Designing an antibody Fv against CyaY

The target is the iron-sulfur cluster assembly protein CyaY from an Oceanospirillaceae bacterium.

Target sequence (residues carry no prefix): MNEAQYHAQLDELMVELEEILDEAETDLDFVTSGGLMTITCESGVQLIVSRQAPLLQLWLASPAGGMRFVFDNEASVWQQDDEQAASFGAVIGQILAQFAGEELDCMSLDAID

Starting Fv (heavy chain H: and light chain L:, each numbered sequentially): VH: QVQLVQSGAEVKKPGSSVKVSCKASGGISSSPFTSWVRQAPGQGLEWMGWIALKKGKTNYAQKFQGRVIITADESSNTAYMELNSLKSEDTAVYYCAKETVLFVETPDGITQLPKLIWGQGTMVTVSS VL: DIVLTQTPLSLPVSLGDQASISCRSSQSLLSSNGKTYLHWYLQKPGQSPKLLIYKVSNRFSGVPDRFSGSGSGTDFTLKISRVEAEDLGVYFCSQNLKSFRYTFGAGTKLELK

Predicted structure:
Amino acid sequence: MNEAQYHAQLDELMVELEEILDEAETDLDFVTSGGLMTITCESGVQLIVSRQAPLLQLWLASPAGGMRFVFDNEASVWQQDDEQAASFGAVIGQILAQFAGEELDCMSLDAID
Amino acid sequence: QVQLVQSGAEVKKPGSSVKVSCKASGGISSSPFTSWVRQAPGQGLEWMGWIALKKGKTNYAQKFQGRVIITADESSNTAYMELNSLKSEDTAVYYCAKETVLFVETPDGITQLPKLIWGQGTMVTVSS
Amino acid sequence: DIVLTQTPLSLPVSLGDQASISCRSSQSLLSSNGKTYLHWYLQKPGQSPKLLIYKVSNRFSGVPDRFSGSGSGTDFTLKISRVEAEDLGVYFCSQNLKSFRYTFGAGTKLELK
């Protein structure tokens, strides 16, 4: 993956994530600026999704800690570079369930083309 | 918590095919992949392949390449595994499995634990 | 595919014995991220496999501390310090060095003498 492909992938991923969040029933707010999305849950908990272009990585910060994702070409998903090698969609879906209290279908985030 | 429910036991003749289903229910935001693993009586586990549910992309173990077809119906959250040209050594319990993510509280904070969720298994018997 | 070779295939024990099970991989399970993707499962008769140890040495939630895992690269060991009746069954090592592409050892049957 080159830097142009990286940005194209993440542009689409961010749009898809915004669409998922817009359909939430709980009071979620989000702001996207400068390659960084800040999601504010009803409780006041913040989740931060950010680009790390020099590393070609996607980062997620939450009360469960910082998580780093790299693109896996064989599986065509953003894969966690950490404890479980979980997909970005699986991780953020579980984070939203736990900290926003809403089960949102995030599986489309694992199918960005 | 997501649950995986598989289709019932099957008895097949050599040379025929079997198609086993695996439906995910009871949860959202599960892994995009469904894996298939089999276990012959008294034998170990053999990974057969996986499917990416939304994209339909598949990956097969070398042993099964050309004989296994894994498909999915995204609208019903169901994956299928079809094994062709059955032989007596294909008699096994066939499992589907999905990786999920768990966050648990510990004295040191919230930690992530890996978990593989298994279906109940489908016995396929190949006999003449 | 990565081949996992378990020894022994059958391990007869008396309750209270120490047990040791070996798993050898055809190639290193160390990822470029510094993690080693070797796991241990226990399967009891009529049940699906259950996770015991993930990433070499980490006990899954609820797994007793009499279970320990060790090893690196291609050589791994599961130890049970004092075997109890509930520990009987078949133990499998497993790897997923590449995302969701699992292979398994042939299993070790832990059984009473």

Every structure and binding outcome described here comes from computation, and none from experiment.

Step 1. What does H:F103Y, in CDR-H3, do to the starting design? Result: a large predicted loss. H:F103 rests against A64, M67, Q94 and I95, a mostly nonpolar patch that suits a phenyl ring. Tyrosine adds only a hydroxyl, yet the variant cannot be placed reliably on the target. The hydroxyl may crowd the patch or be buried without a partner. The starting design stays.

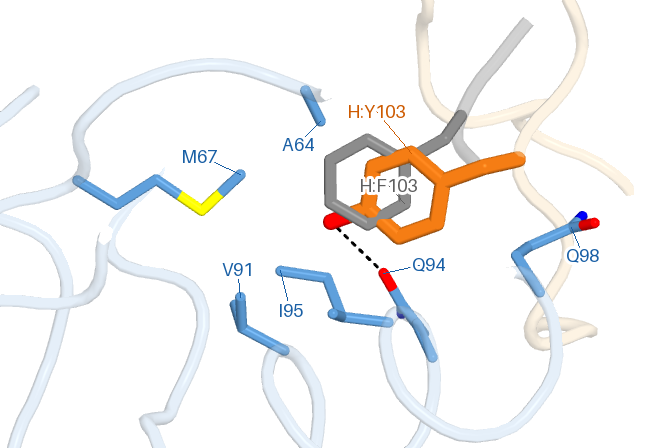
H:F103Y near A64, M67, Q94 and I95, with the old side chain gray, the new one orange and target residues blue. Each close-up shows one of several predicted models, with close polar atoms joined by dashes; some don't hold up in repeat predictions, and the text doesn't count them.

Step 2. What if H:F103Y is paired with L:S99R in CDR-L3? Result: predicted binding is again much weaker than at the start. L:S99 hydrogen-bonds to D72, and arginine could in principle pair with that acid, but no dependable model of the complex emerges. Since H:F103Y is damaging alone, this shows only that arginine does not rescue it. Neither is kept.

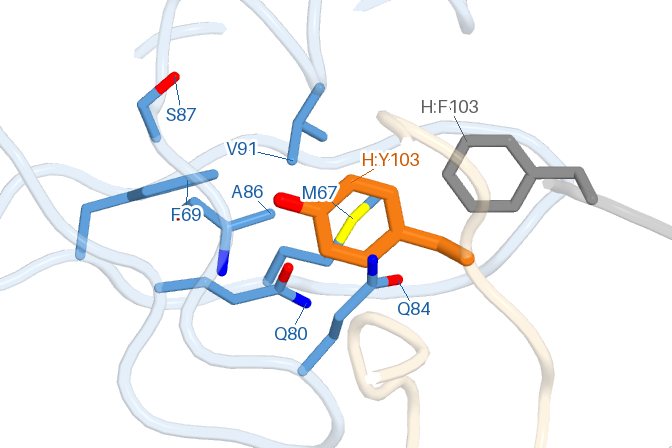
H:F103Y laid onto the earlier design's pose, near M67, F69, Q80 and V91.

Step 3. How do H:S30A and H:S31P, neighbors in CDR-H1, fare together? Result: the pair scores below the starting design. Both serines only graze A90 and M107, and the variant's position is uncertain. Removing both hydroxyls and adding a rigid proline might reshape the loop, though the two effects cannot be separated. Both serines remain.

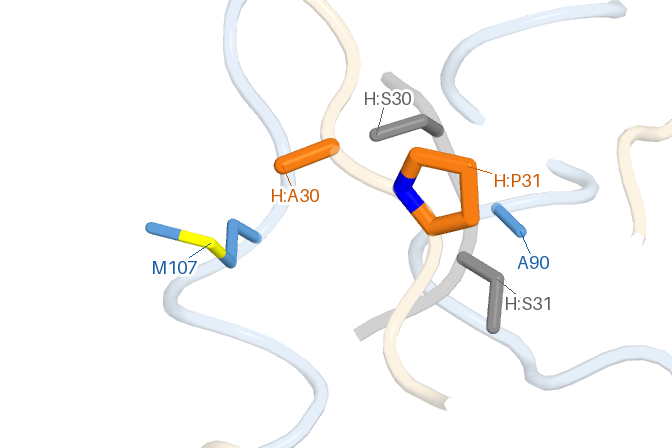
H:S30A and H:S31P beside A90 and M107.

Step 4. What follows from combining H:S31Y with L:S99I? Result: a predicted loss, so both are dropped. A bulky ring replaces a serine at the fringe of A90 and M107, while isoleucine removes the hydroxyl that bonds to D72. With no trustworthy placement for the variant, either crowding or the missing hydrogen bond could be responsible.

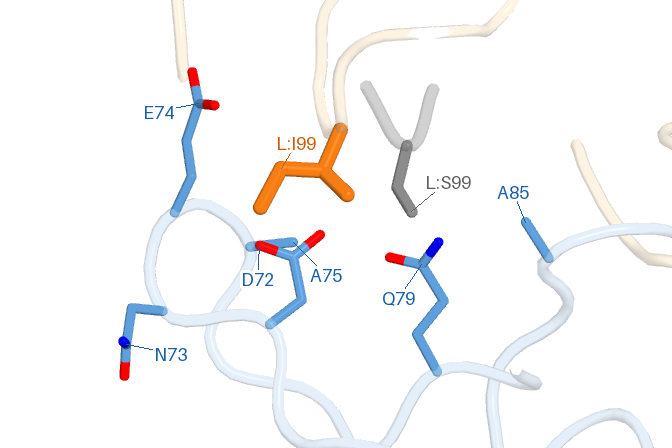
L:S99I laid onto the earlier design's pose, near D72, N73 and E74.

Step 5. What is the effect of H:N59E in CDR-H2? Result: it scores far below the starting design and is discarded. The amide of H:N59 hydrogen-bonds to E74. Glutamate cannot ordinarily donate that bond and would set one negative charge beside another. Repulsion is a reasonable inference, although the variant's own contacts are unresolved.

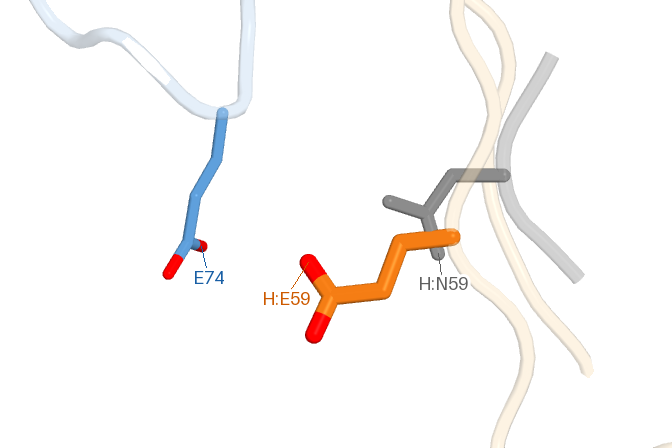
H:N59E beside E74.

Step 6. How does the design respond to H:T100S and H:V101L in CDR-H3? Result: predicted binding is much weaker, and neither is retained. H:T100 has no consistent partner on the target, and H:V101 only brushes A86, A90, V91 and Q94. These light contacts do not explain the loss, and the variant has no settled position. Both original residues are beta-branched and may help shape the loop carrying H:F103.

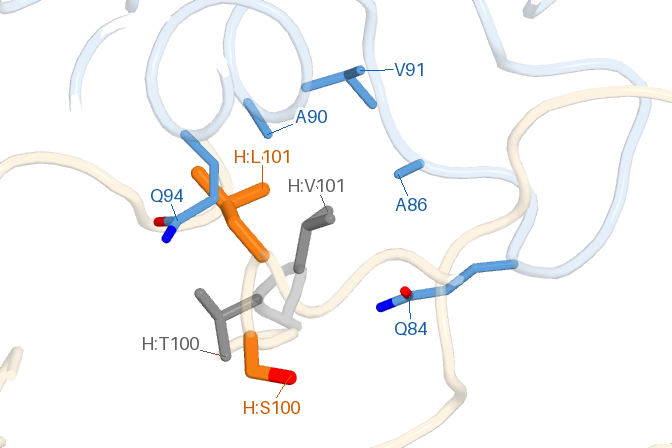
H:T100S and H:V101L laid onto the earlier design's pose, near A86, A90, V91 and Q94.

Step 7. What about H:S31N together with L:R101F in CDR-L3? Result: a large predicted loss, leaving the starting design in place. H:S31 makes only glancing contact with A90 and M107, L:R101 makes none that persists, and the new complex is too uncertain to inspect. The contacts offer no explanation. Every variant that changes H:S31 has fared worse, but each also carries another substitution.

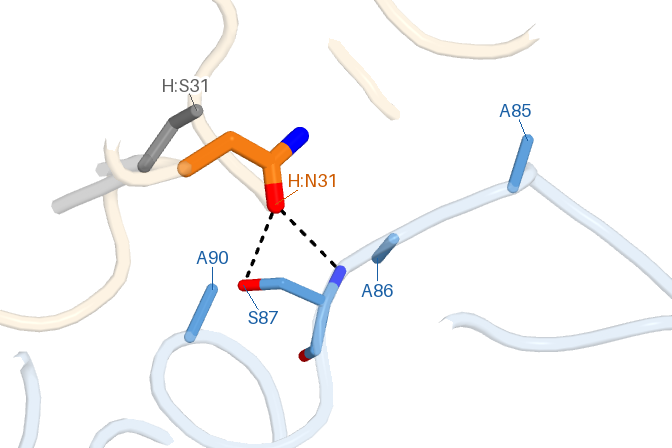
H:S31N near A85, A86, S87 and A90.

Step 8. What does H:S29G do in CDR-H1? Result: a large predicted gain, making this the best design so far. Serine sits against G93, whereas glycine only skims A90, G93 and Q94. No strong new contact at this position accounts for the improvement. Glycine takes less room and allows more backbone angles, so it may let the loop settle more easily against this target helix.

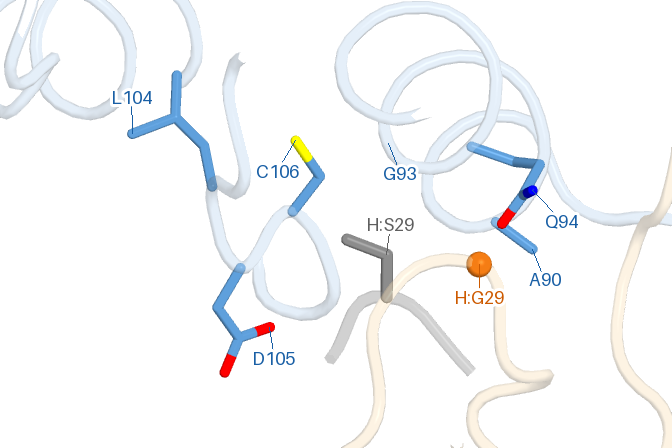
H:S29G near A90, G93 and Q94.

Step 9. With H:G29 in place, how do H:K55L in CDR-H2 and H:F103S compare? Result: they score far below the best design so far. H:K55 touches A111, hydrogen-bonds to the I112 backbone and forms a salt bridge with D113, and leucine can supply neither polar interaction. H:F103 now lies against F99 as well as A64, M67, Q94 and I95, with its backbone bonded to Q98. Serine is too small to cover that patch. Either substitution could explain the loss, the variant's placement is unreliable, and both are set aside.

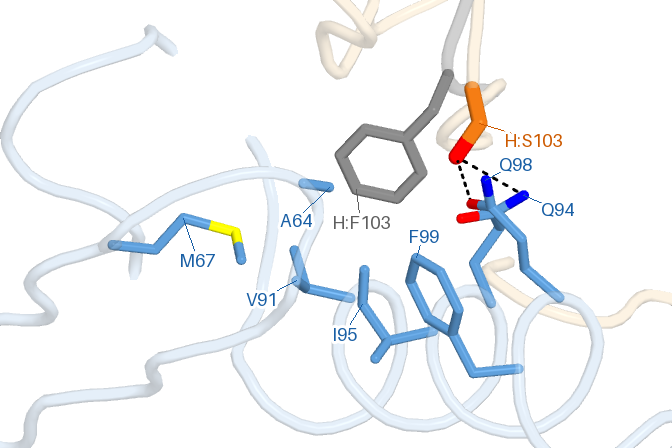
H:F103S near A64, M67, Q94, I95, Q98 and F99.

Step 10. What comes of H:P32K in CDR-H1? Result: predicted binding is much weaker, so proline stays. Its compact ring nestles against S87 and D110. Lysine might seem a natural partner for D110, but the variant finds no well-defined position. The site may need proline's shape and backbone restraint more than a complementary charge.

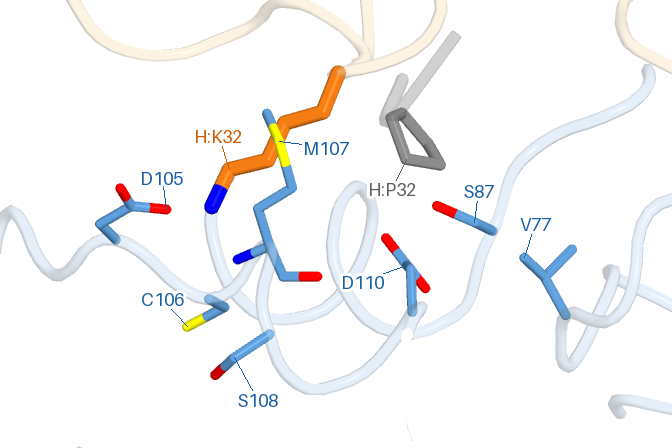
H:P32K laid onto the earlier design's pose, near S87, M107 and D110.

Step 11. How do H:K54Y in CDR-H2 and L:N33K in CDR-L1 perform? Result: predicted binding is stronger, and both join the best design so far. H:K54 lies against S108 and A111, while tyrosine meets M107 and A111, nonpolar partners suited to its ring. L:N33 only grazes D82 and E83, while lysine reaches D81 and D82 and forms a salt bridge with D81. Both changes make chemical sense, but neither is tested alone, so the credit belongs to the pair.

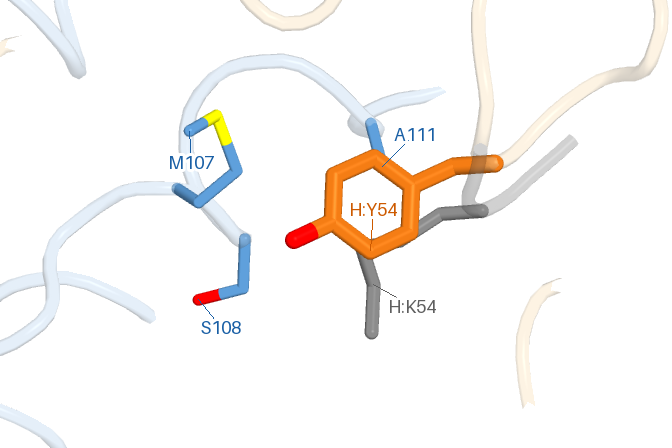
H:K54Y beside M107, S108 and A111.

Step 12. What happens with H:N59K? Result: a predicted loss against the best design so far, so it is not kept. Lysine does turn the hydrogen bond to E74 into a salt bridge. However, H:K57 loses its bond to the E74 backbone. Elsewhere, H:P32 trades M107 for S87, L:L97 gains contact with E83, and the L:S99 and E83 backbones form a hydrogen bond. The longer side chain may unsettle the local fit by more than the charge pairing repays.

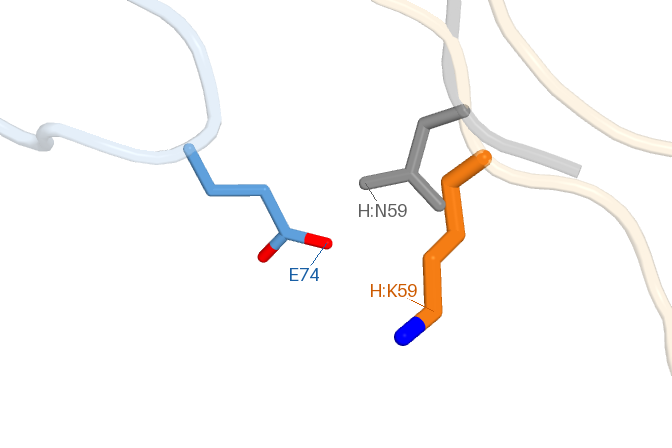
H:N59K beside E74.

Step 13. And H:N59G at the same position? Result: it also scores below the best design so far. Glycine makes no lasting target contact, so the bond to E74 disappears. H:K57 again loses the E74 backbone, H:W50 shifts from A75 to E74, H:P32 shifts from M107 to S87, and H:K55 gains a bond to the S76 backbone. Taken together, the glutamate, lysine and glycine variants suggest that this position favors a short, neutral hydrogen-bond donor. Asparagine stays.

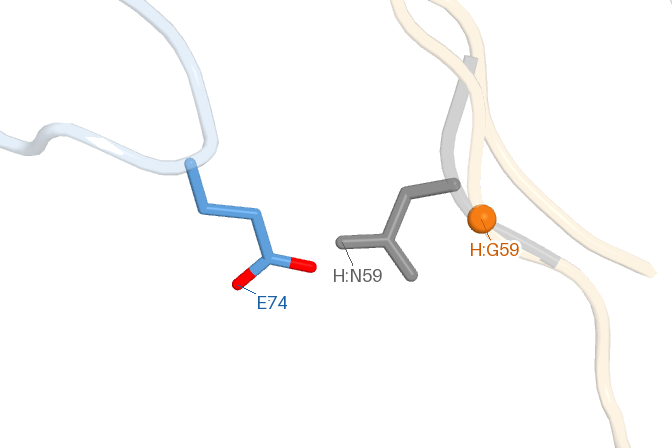
H:N59G beside E74.

Step 14. What does L:F100K do in CDR-L3? Result: predicted binding is weaker, and phenylalanine is retained. The ring covers V77, Q79, A85 and A86, whereas lysine just brushes Q79. H:F33 also loses V77 and H:W50 loses A75. H:P32 gives up M107 for V77 and S87, and H:Y54 picks up D110, but these additions evidently do not compensate. This largely nonpolar patch seems to prefer a broad ring to a flexible, charged chain.

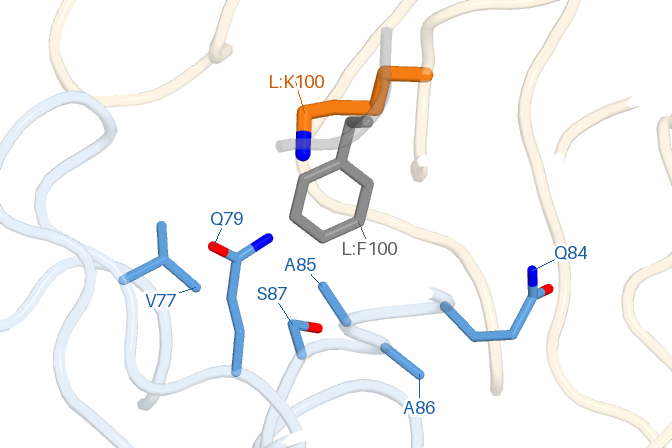
L:F100K near V77, Q79, A85 and A86.

Step 15. How do H:P114N in CDR-H3 and L:N96P in CDR-L3 fare together? Result: a predicted gain, and both are carried forward. H:P114 has no consistent target contact in the best design so far, but asparagine lies against Q84 and hydrogen-bonds to the A85 backbone, which proline's side chain cannot do. L:N96 only skims Q84 and A85, while proline rests against E83. H:P32 trades M107 for S87, and L:K33 loses its salt bridge with D81. A closer fit to the target loop around Q84 may outweigh that loss, though neither substitution is isolated.

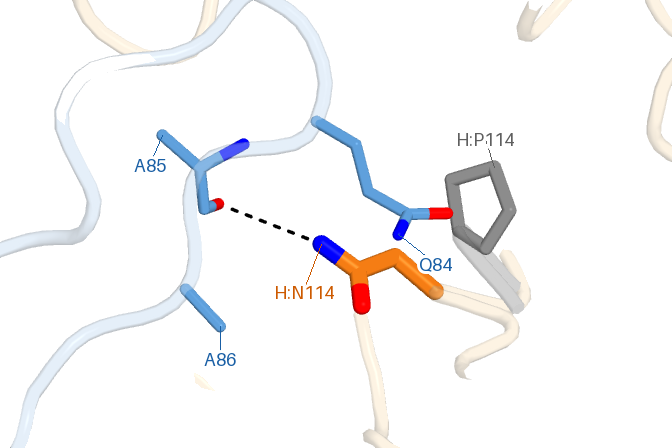
H:P114N near Q84, A85 and A86.

The best design overall comes from step 15 and carries H:S29G, H:K54Y, H:P114N, L:N33K and L:N96P. Its predicted binding is much stronger than that of the starting design, and its interface is modelled with confidence.

Final sequences: VH: QVQLVQSGAEVKKPGSSVKVSCKASGGIGSSPFTSWVRQAPGQGLEWMGWIALYKGKTNYAQKFQGRVIITADESSNTAYMELNSLKSEDTAVYYCAKETVLFVETPDGITQLNKLIWGQGTMVTVSS VL: DIVLTQTPLSLPVSLGDQASISCRSSQSLLSSKGKTYLHWYLQKPGQSPKLLIYKVSNRFSGVPDRFSGSGSGTDFTLKISRVEAEDLGVYFCSQPLKSFRYTFGAGTKLELK

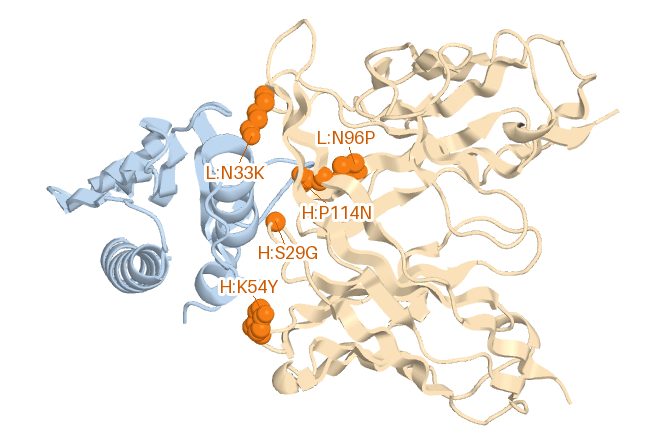
The final complex, with the target pale blue, the binder pale orange and side chains that differ from the start as orange spheres.

For this target, the predictions favor phenylalanine on two largely nonpolar patches: H:F103 against A64, M67, Q94, I95 and F99, and L:F100 against V77, Q79, A85 and A86. H:I110 shares the first patch, while H:F33 and H:W50 cover A75, with H:F33 also reaching V77. In CDR-H1 they favor glycine at H:29 and proline at H:32. Tyrosine at H:54 suits M107 and A111, though its support comes from a paired change.

The polar surface calls for well-placed hydrogen bonds: H:N59 to E74, H:K57 to N73 and S76, H:K55 to the I112 backbone, and H:Q112 to Q80. Along the loop from D81 to A85, the final model uses L:Y37, L:K98 and the jointly introduced H:N114 and L:P96.

The predictions argue against a hydroxyl on the ring at H:103, either charge or a missing side chain at H:59, and lysine at H:32 or L:100. Although the target is acidic, a nearby carboxylate is not reason enough to add a positive charge. Positions with little direct contact, such as H:30, H:31, H:100 and H:101, also deserve caution, since the paired substitutions involving them all bring predicted losses.